The target was a GNAT family N-acetyltransferase from Streptomyces.

Target sequence: MNTPLPTAELVADRDVDGNETRLLLRDPAGAQVAYLDVIEGGDELWVMEIGVRPDYRGRGCASRLLNTLLAEYPSDQIALSCGAFSPDHVWRGAREGLPDDALRAWYTRHGFRPDPREDEIEPERCMARLPAPSQTAQRAVTA

Starting minibinder: MKEFKNRTHLKSYPEHNISLYLNEDGSYSWEAPGEQEVFEDVTFRPFRKIFEEKFGIHPKHYI

A model of the two together, with the target as the first chain:
């Protein structure tokens, strides 16, 4: 097993199928190191999954992918159900990644806020990043 | 099974052998071989909630 590469050496890629986009980071040999699946669900983007291979966790891979998403969709509402995990995930290493408190804090640092909805199974897990108001709309609100 | 001329793929779950779609009439559906359920007059969140409850699907945020 080789030492994980610095995040800057990972190659960005993506796969698009209909309304689903998978943002990817790969090593130079083409192996998937991290991914983020987002769906255009009509009225918002929904982050369905995000994962980092266990030996690459804690190295900024997820932040790189999330920042790519946020920069690409600055005018969209992006939402998610903030929770780790499925026990059967193929990248389950000796640890499952960030526990729910740390995961929520991580999303909060990237501009996500609680967005509970009565029509969710676990409303307390729901978070959203609201779109930035346009410059015209921002001036109108502040006026 | 209801046939749709145009539909947009949303996501596939190979472990459950199912796929999700947004259909041309604005409805959502999940499909497996020989099986389909169509949801009219719903937005994405309630559709996803019903689907995830039915198949025991959990959030997958491993970072």
């Amino acid at each position: 097993m080789n030492t994980p590469l610095p995040t800057a050496e990972l190659v960005a890629d993506r796969d698009v199928d209909g309304n689903e986009t998978r943002l990817l980071l790969r090593d130079p040999a083409g192996a998937q190191v991290a991914y983020l699946d987002v769906i255009e669900g009509g009225d918002e983007l929904w982050v369905m999954e995000i994962g980092v291979r266990p030996d690459y966790r804690g190295r900024g891979c997820a932040s790189r992918l999330l920042n790519t998403l946020l920069a690409e969709y600055p005018s969209d509402q992006i939402a998610l159900s903030c929770g780790a995990f499925s026990p059967d995930h193929v990248w389950r290493g000796a640890r499952e990644g960030l526990p729910d408190d740390a995961l929520r804090a991580w999303y909060t640092r990237h501009g996500f806020r609680p967005d509970p909805r009565e029509d969710e199974i676990e409303p307390e897990r729901c978070m959203a990043r609201l779109p930035a108001p346009s410059q015209t709309a921002q001036r109108a609100v502040t006026a | 099974m209801k046939e749709f001329k145009n539909r947009t793929h949303l996501k596939s779950y190979p472990e459950h052998n199912i796929s999700l779609y947004l259909n041309e009439d604005g409805s959502y559906s999940w499909e497996a071989p020989g099986e389909q359920e169509v949801f009219e007059d719903v937005t994405f969140r309630p559709f996803r909630k019903i689907f995830e409850e039915k198949f025991g699907i959990h959030p997958k945020h491993y970072i």

Every structure and binding outcome here came from computational prediction, not measurement.

## Candidate 1

Thr8→Asp/Tyr13→Trp/Arg48→Met changed two binder strand positions and one in the helix. Thr8 had rested on target Asn19, Tyr13 had grazed target Met48, and Arg48 had lain against target Trp46 while salt-bridging Glu120.

Predicted call: reduced binding, so the starting sequence remained the working design. Asp8 kept its contact, and both Trp13 and the new methionine packed on target Met48. That packing probably did not repay the lost salt bridge and binder Lys49's lost contact with target Ile121.

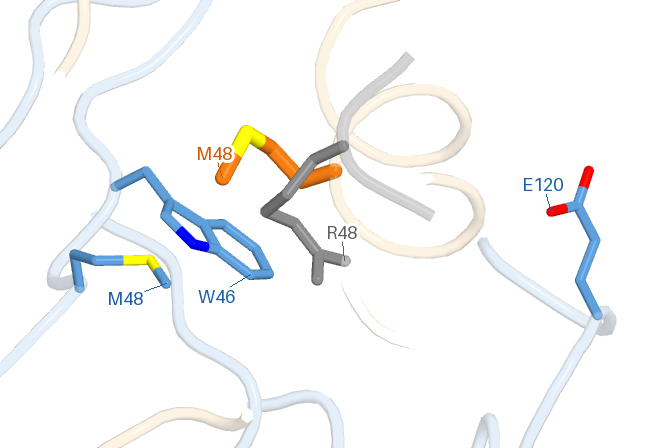
Arg48→Met, with the old side chain gray, the new one orange, and target Trp46, Met48 and Glu120 blue. Each close-up shows one of several predicted models, with close polar atoms joined by dashes; the text goes by what most predictions agree on, which may be fewer bonds.

## Candidate 2

Phe44→His/Arg48→Trp altered the binder's helix, where Phe44 had covered target Ile39, Gly41 and Trp46 and Arg48 had paired with Glu120.

The pair sharply lowered predicted affinity, leaving no reliable pose. Polar histidine may have suited that greasy patch poorly, and tryptophan could not form a salt bridge.

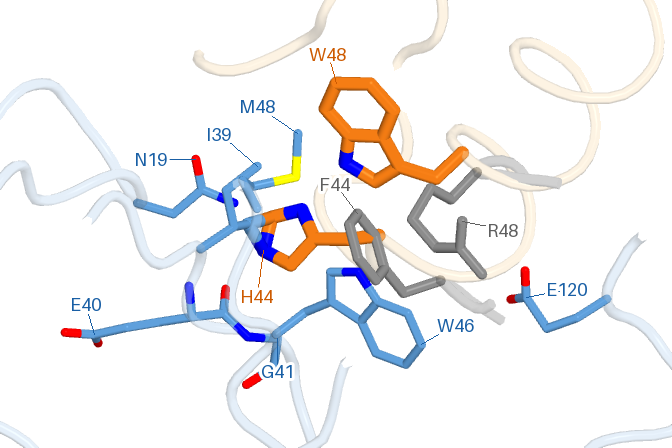
Phe44→His/Arg48→Trp with target Ile39, Trp46 and Glu120.

## Candidate 3

In Leu10→Tyr/His58→Trp, the binder's strand residue Leu10 had touched target Asn19 and Ile39, and loop residue His58 had brushed Phe85.

With these in place, the binder was expected to bind far worse, and its position was uncertain. Either larger ring could have crowded the interface.

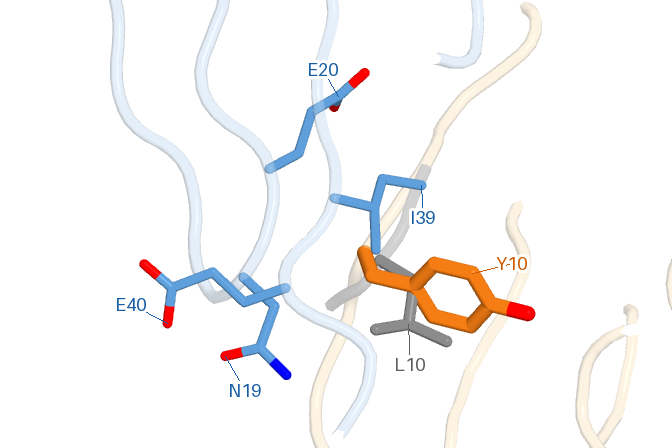
Leu10→Tyr with target Asn19, Glu20 and Ile39.

## Candidate 4

Next came His9→Val/Pro46→Lys/Lys60→Arg. The binder's His9 and Lys60 had made backbone hydrogen bonds to target Asn19 and Ile50, respectively. Lys60 also lay against target Glu49, and helix residue Pro46 just reached Asp119.

Predicted call: greatly reduced binding, without a trustworthy pose. Backbone bonds can survive side-chain changes, so the old contacts offered no clear explanation.

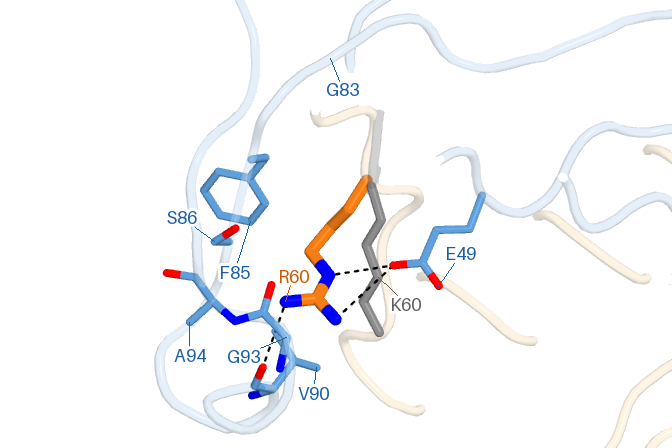
Lys60→Arg with target Glu49, Phe85 and Ser86.

## Candidate 5

Leu10→Arg/Tyr28→Phe replaced the binder's leucine against target Asn19 and Ile39, and a strand tyrosine hydrogen-bonded to target Gly41's backbone.

Modelled affinity fell steeply, and no convincing complex emerged. Placing a charge beside Ile39 and removing the tyrosine hydroxyl were both plausible costs.

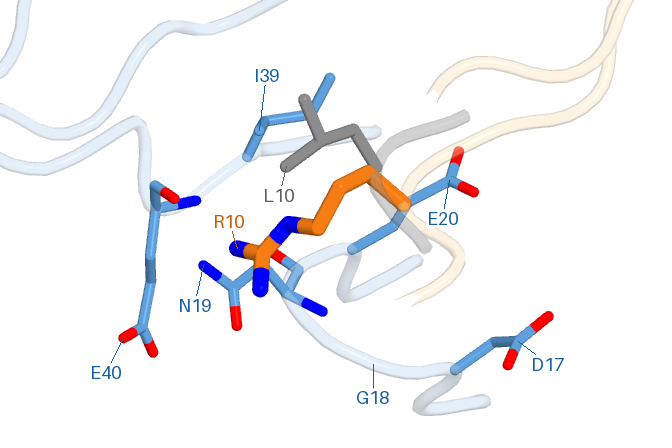
Leu10→Arg, laid onto the working design's pose, with target Asn19, Glu20 and Ile39.

## Candidate 6

His58→Tyr/Pro59→Asp changed the loop before the binder's last strand. His58 had skimmed target Phe85, while Pro59 had packed on Gly83 and made a backbone hydrogen bond with Phe85.

The binder was predicted to bind far better, and this became the working design. Tyr58 only grazed target Ala84, but Asp59 hydrogen-bonded to Trp46 and packed on Met48. Binder Lys60 gained a backbone bond to target Met48, and binder His9 reached target Asp17 and Glu20. Removing proline's constraint may have let the strand pair more fully, although neither substitution was tested alone.

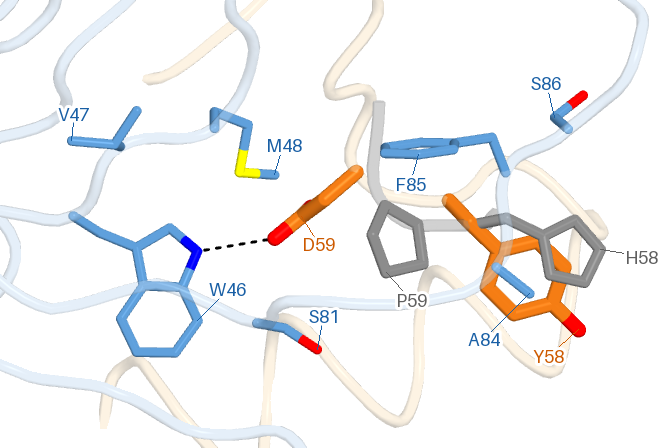
His58→Tyr/Pro59→Asp with target Trp46, Met48, Ala84 and Phe85.

## Candidate 7

Glu53→Phe/Asp59→Trp/Ile63→Lys replaced the binder's helix contact with target Ile121, its hydrogen bond to Trp46, and its terminal isoleucine. Ile63 had nestled among target Ile50, Val52, Ala62, Leu98, Leu103 and Trp106.

Predicted call: much weaker binding, with no dependable pose. Burying lysine in that hydrophobic pocket was a likely penalty, as was losing Asp59's bond.

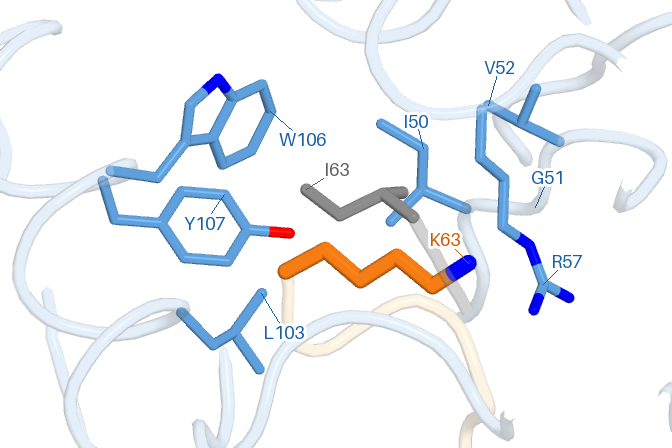
Ile63→Lys, laid onto the working design's pose, with target Ile50, Val52, Leu103 and Trp106.

## Candidate 8

Before Arg48→Tyr/Tyr58→His/His61→Leu, binder Arg48 had lain on target Trp46 and Met48, and Tyr58 had been near Ala84. His61, in the binder's last strand, had packed among target Ile50, Leu80, Phe85, Leu103 and Tyr107, hydrogen-bonding to Tyr107 and the Ser81 backbone.

Together they cut predicted affinity severely, and the binder could not be placed confidently. Leucine offered a hydrophobic surface but none of histidine's side-chain hydrogen bonds, which may have mattered.

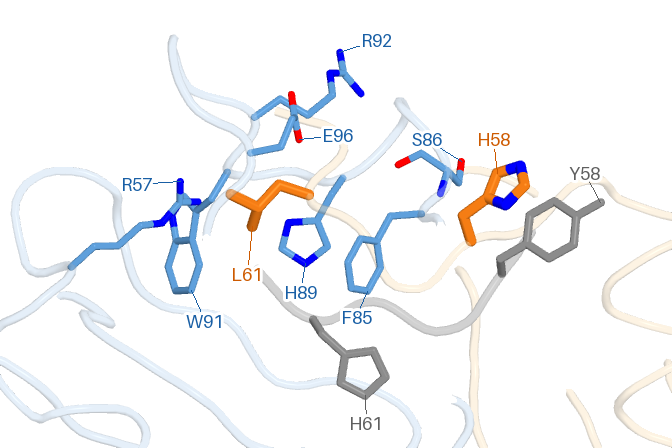
Tyr58→His/His61→Leu, laid onto the working design's pose, with target Phe85, Ser86 and His89.

## Candidate 9

In Ser19→Thr/Pro33→Lys/Tyr62→Asp, only binder Tyr62 had made steady target contacts: backbone pairing with Ile50 and Val52, and a hydrogen bond to the Ser86 backbone.

This binder was expected to bind better and became the working design. Asp62 kept the pairing, salt-bridged target Arg57 and hydrogen-bonded to the Gly97 backbone, while binder Ile63 added target Gly51. Charge complementarity seemed the likeliest reason, though Thr19 and Lys33, still without steady contacts, could have acted through the fold.

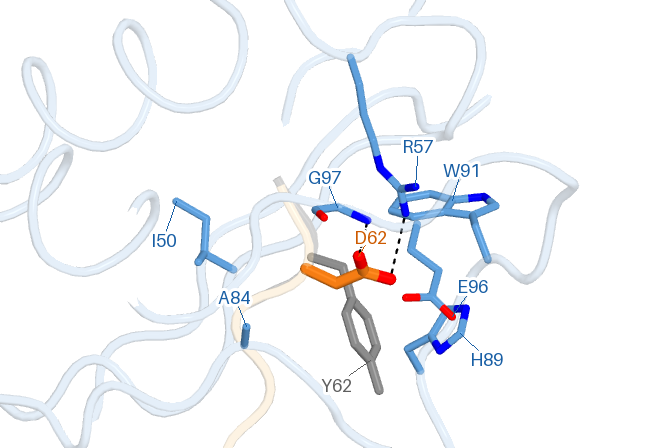
Tyr62→Asp with target Ile50, Arg57 and Gly97.

## Candidate 10

Leu22→Ile/Phe44→Leu/Lys49→Glu changed a binder strand and the helix. Leu22 had grazed target Asn19, Phe44 had covered Ile39, Gly41 and Trp46, and Lys49 had touched Ile121 and salt-bridged Glu122.

Predicted call: enhanced binding, and all three were carried forward. Ile22 reached target Gly41, Leu44 kept only Trp46, and Glu49 packed on Glu120 and Ile121 while hydrogen-bonding to the Ile121 and Glu122 backbones. Binder Tyr28 now bonded to target Gly42 and binder Thr43 to target Asp119, though binder Leu10 left Asn19. A better-seated helix may have outweighed the lost salt bridge.

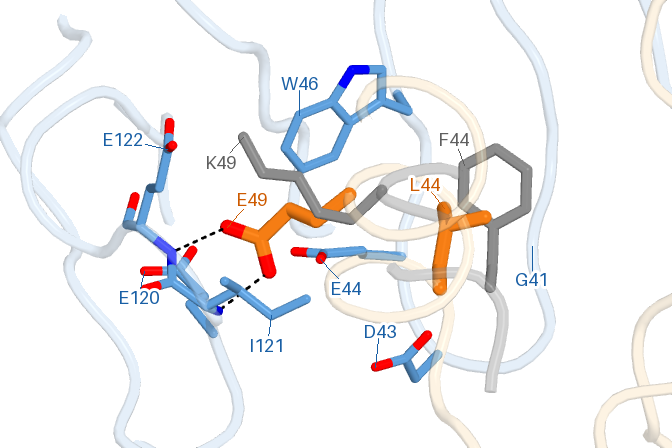
Phe44→Leu/Lys49→Glu with target Trp46, Glu120, Ile121 and Glu122.

## Candidate 11

Tyr28→Phe/Lys60→His/Ile63→Thr came next. Binder Tyr28 had bonded to target Gly42's backbone, Lys60 had paired with Met48 and Ile50 and salt-bridged Glu49, and Ile63 had filled the hydrophobic pocket.

Computed affinity dropped sharply, with no credible pose. Each substitution gave up something potentially useful: a hydroxyl, a dependable positive charge or nonpolar bulk.

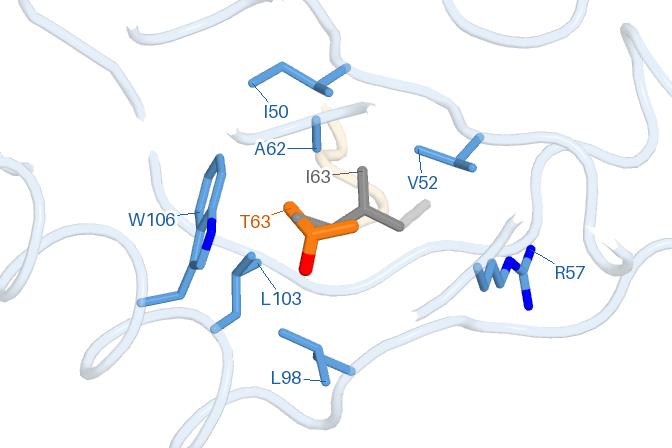
Ile63→Thr with target Ile50, Val52, Leu98, Leu103 and Trp106.

## Candidate 12

Asp59→Trp/Lys60→Arg replaced the binder residues that had hydrogen-bonded to target Trp46 and salt-bridged target Glu49.

The binder was predicted to bind far worse. Trp59 still packed on target Met48 but lost the Trp46 bond. Arg60 kept its backbone bond to target Ile50, lost those interactions it had inherited with Met48 and Glu49, and lay against Phe85 near the like-charged Arg57. Contacts from binder Ile22, Arg45 and Ile63 also thinned, although Leu44 reached target Ile39. Keeping the positive charge was apparently insufficient in this combination.

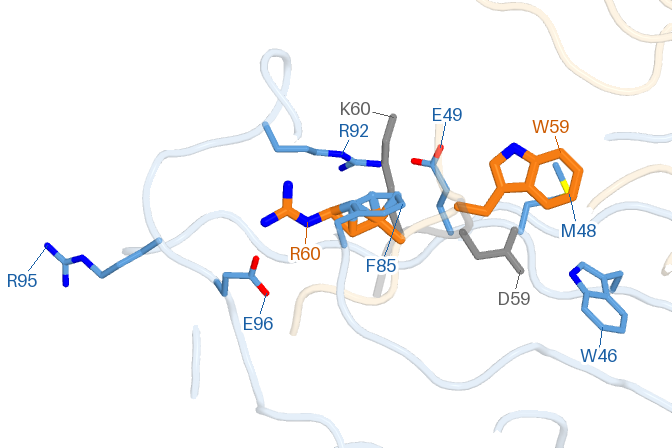
Asp59→Trp/Lys60→Arg with target Trp46, Met48, Glu49 and Phe85.

## Candidate 13

In Lys11→Arg/Arg48→His/Lys60→Gln, binder strand residue Lys11 had salt-bridged target Glu20, Asp37 and Glu49, close to Arg22. Arg48 had rested on target Trp46, and Lys60 had also engaged Glu49.

Predicted call: greatly reduced binding, with the pose unresolved. Glutamine removed a charge facing this acidic patch, and arginine may have fitted it less well than lysine.

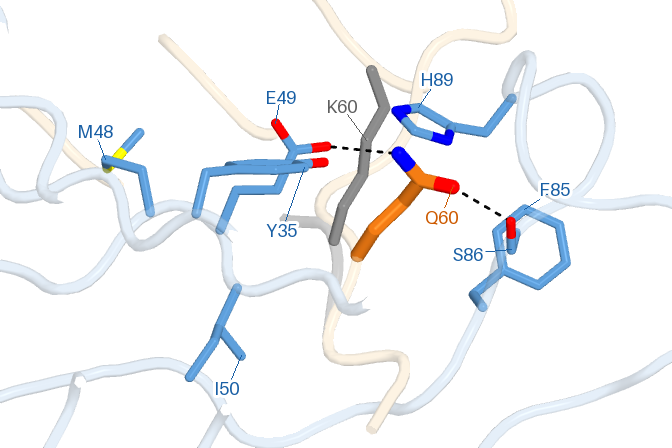
Lys60→Gln with target Met48, Glu49 and Ile50.

## Candidate 14

Before Arg45→Asp/Ile50→Tyr/His61→Leu, the binder's helix residue Arg45 had salt-bridged target Glu44, Asp115 and Glu120, despite nearby Arg117. Binder Ile50 had brushed target Ile121, and His61 had bonded to Ser81 and Tyr107.

These lowered predicted affinity drastically, and no reliable pose remained. Aspartate probably faced repulsion from the acidic cluster, while leucine again lacked histidine's polar groups.

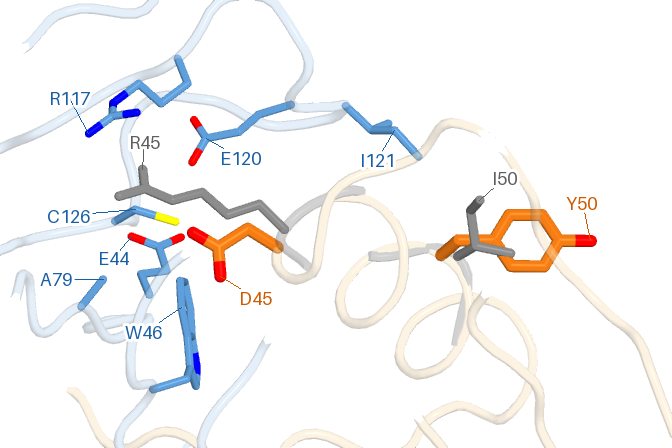
Arg45→Asp/Ile50→Tyr, laid onto the working design's pose, with target Glu44, Arg117, Glu120 and Ile121.

## Candidate 15

His61→Asn/Asp62→Phe altered the binder's last strand. His61 had combined packing with hydrogen bonds, and Asp62 had engaged target Arg57, His89 and Gly97.

The binder was expected to bind far worse and had no secure placement. Asparagine may have been too small to replace the ring, and phenylalanine could not keep the salt bridge.

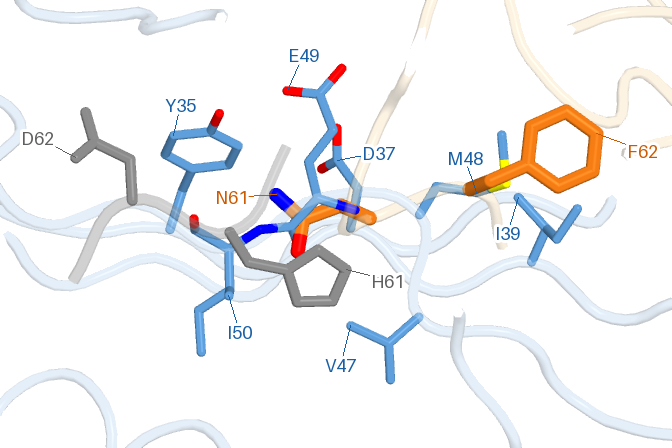
His61→Asn/Asp62→Phe, laid onto the working design's pose, with target Met48, Glu49 and Ile50.

## Candidate 16

Leu44→Asn/Lys60→Gln replaced the binder's leucine against target Trp46 and the lysine that lay on target Asp88 and salt-bridged Glu49.

Predicted call: much weaker binding, without a dependable pose. Asparagine, like histidine before it, put a polar group on a hydrophobic contact, and losing lysine's charge may have added to the cost.

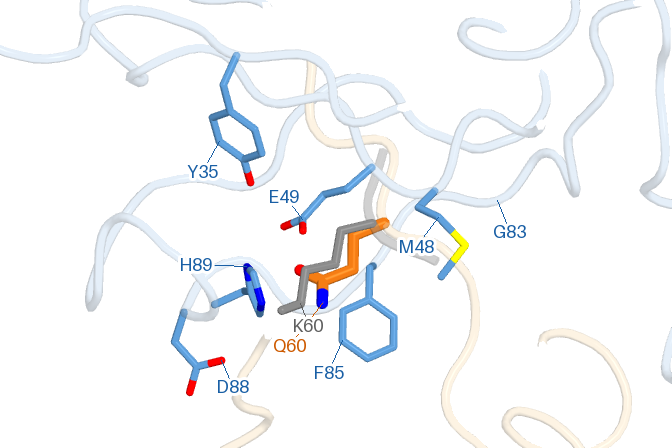
Leu44→Asn/Lys60→Gln with target Met48, Glu49 and Asp88.

## What the predictions favored

The best design was candidate 10, carrying Ser19→Thr/Leu22→Ile/Pro33→Lys/Phe44→Leu/Lys49→Glu/His58→Tyr/Pro59→Asp/Tyr62→Asp. Its interface was confidently modelled, and its predicted binding was far better than at the start.

Final sequence: MKEFKNRTHLKSYPEHNITLYINEDGSYSWEAKGEQEVFEDVTLRPFREIFEEKFGIYDKHDI

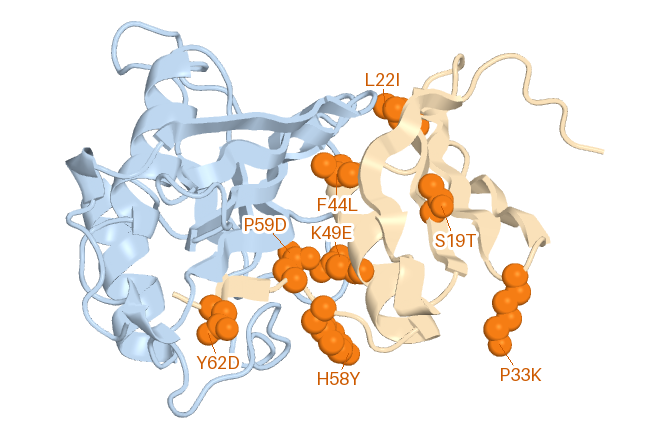
The final complex, with the target pale blue, the binder pale orange and side chains that differ from the start as orange spheres.

Substitutions always came in groups, so preferences at individual positions remained inferences. The predictions favored a binder whose last strand paired with the backbone of target Met48, Ile50 and Val52. Along that segment, they favored Asp59 bonding to target Trp46, Lys60 facing Glu49, His61 both packing and bonding near Ser81 and Tyr107, Asp62 facing Arg57, and hydrophobic Ile63 in the pocket by Leu103 and Trp106.

Elsewhere, they favored positive side chains at binder positions 11 and 45 against the target's acidic clusters, and nonpolar ones at 10 and 44 against target Ile39 and Trp46. Binder Arg48 also lay on Trp46, while Tyr28's hydroxyl and Glu49's carboxylate suited the backbone of target loops.

The changes to avoid, by these predictions, were polar residues at binder positions 44 and 63, tyrosine or arginine at 10, tryptophan at 59, charge reversal at 45, and loss of the hydroxyl at 28. Every candidate that replaced Arg48, Lys60 or His61 also fared worse, even when it kept the charge.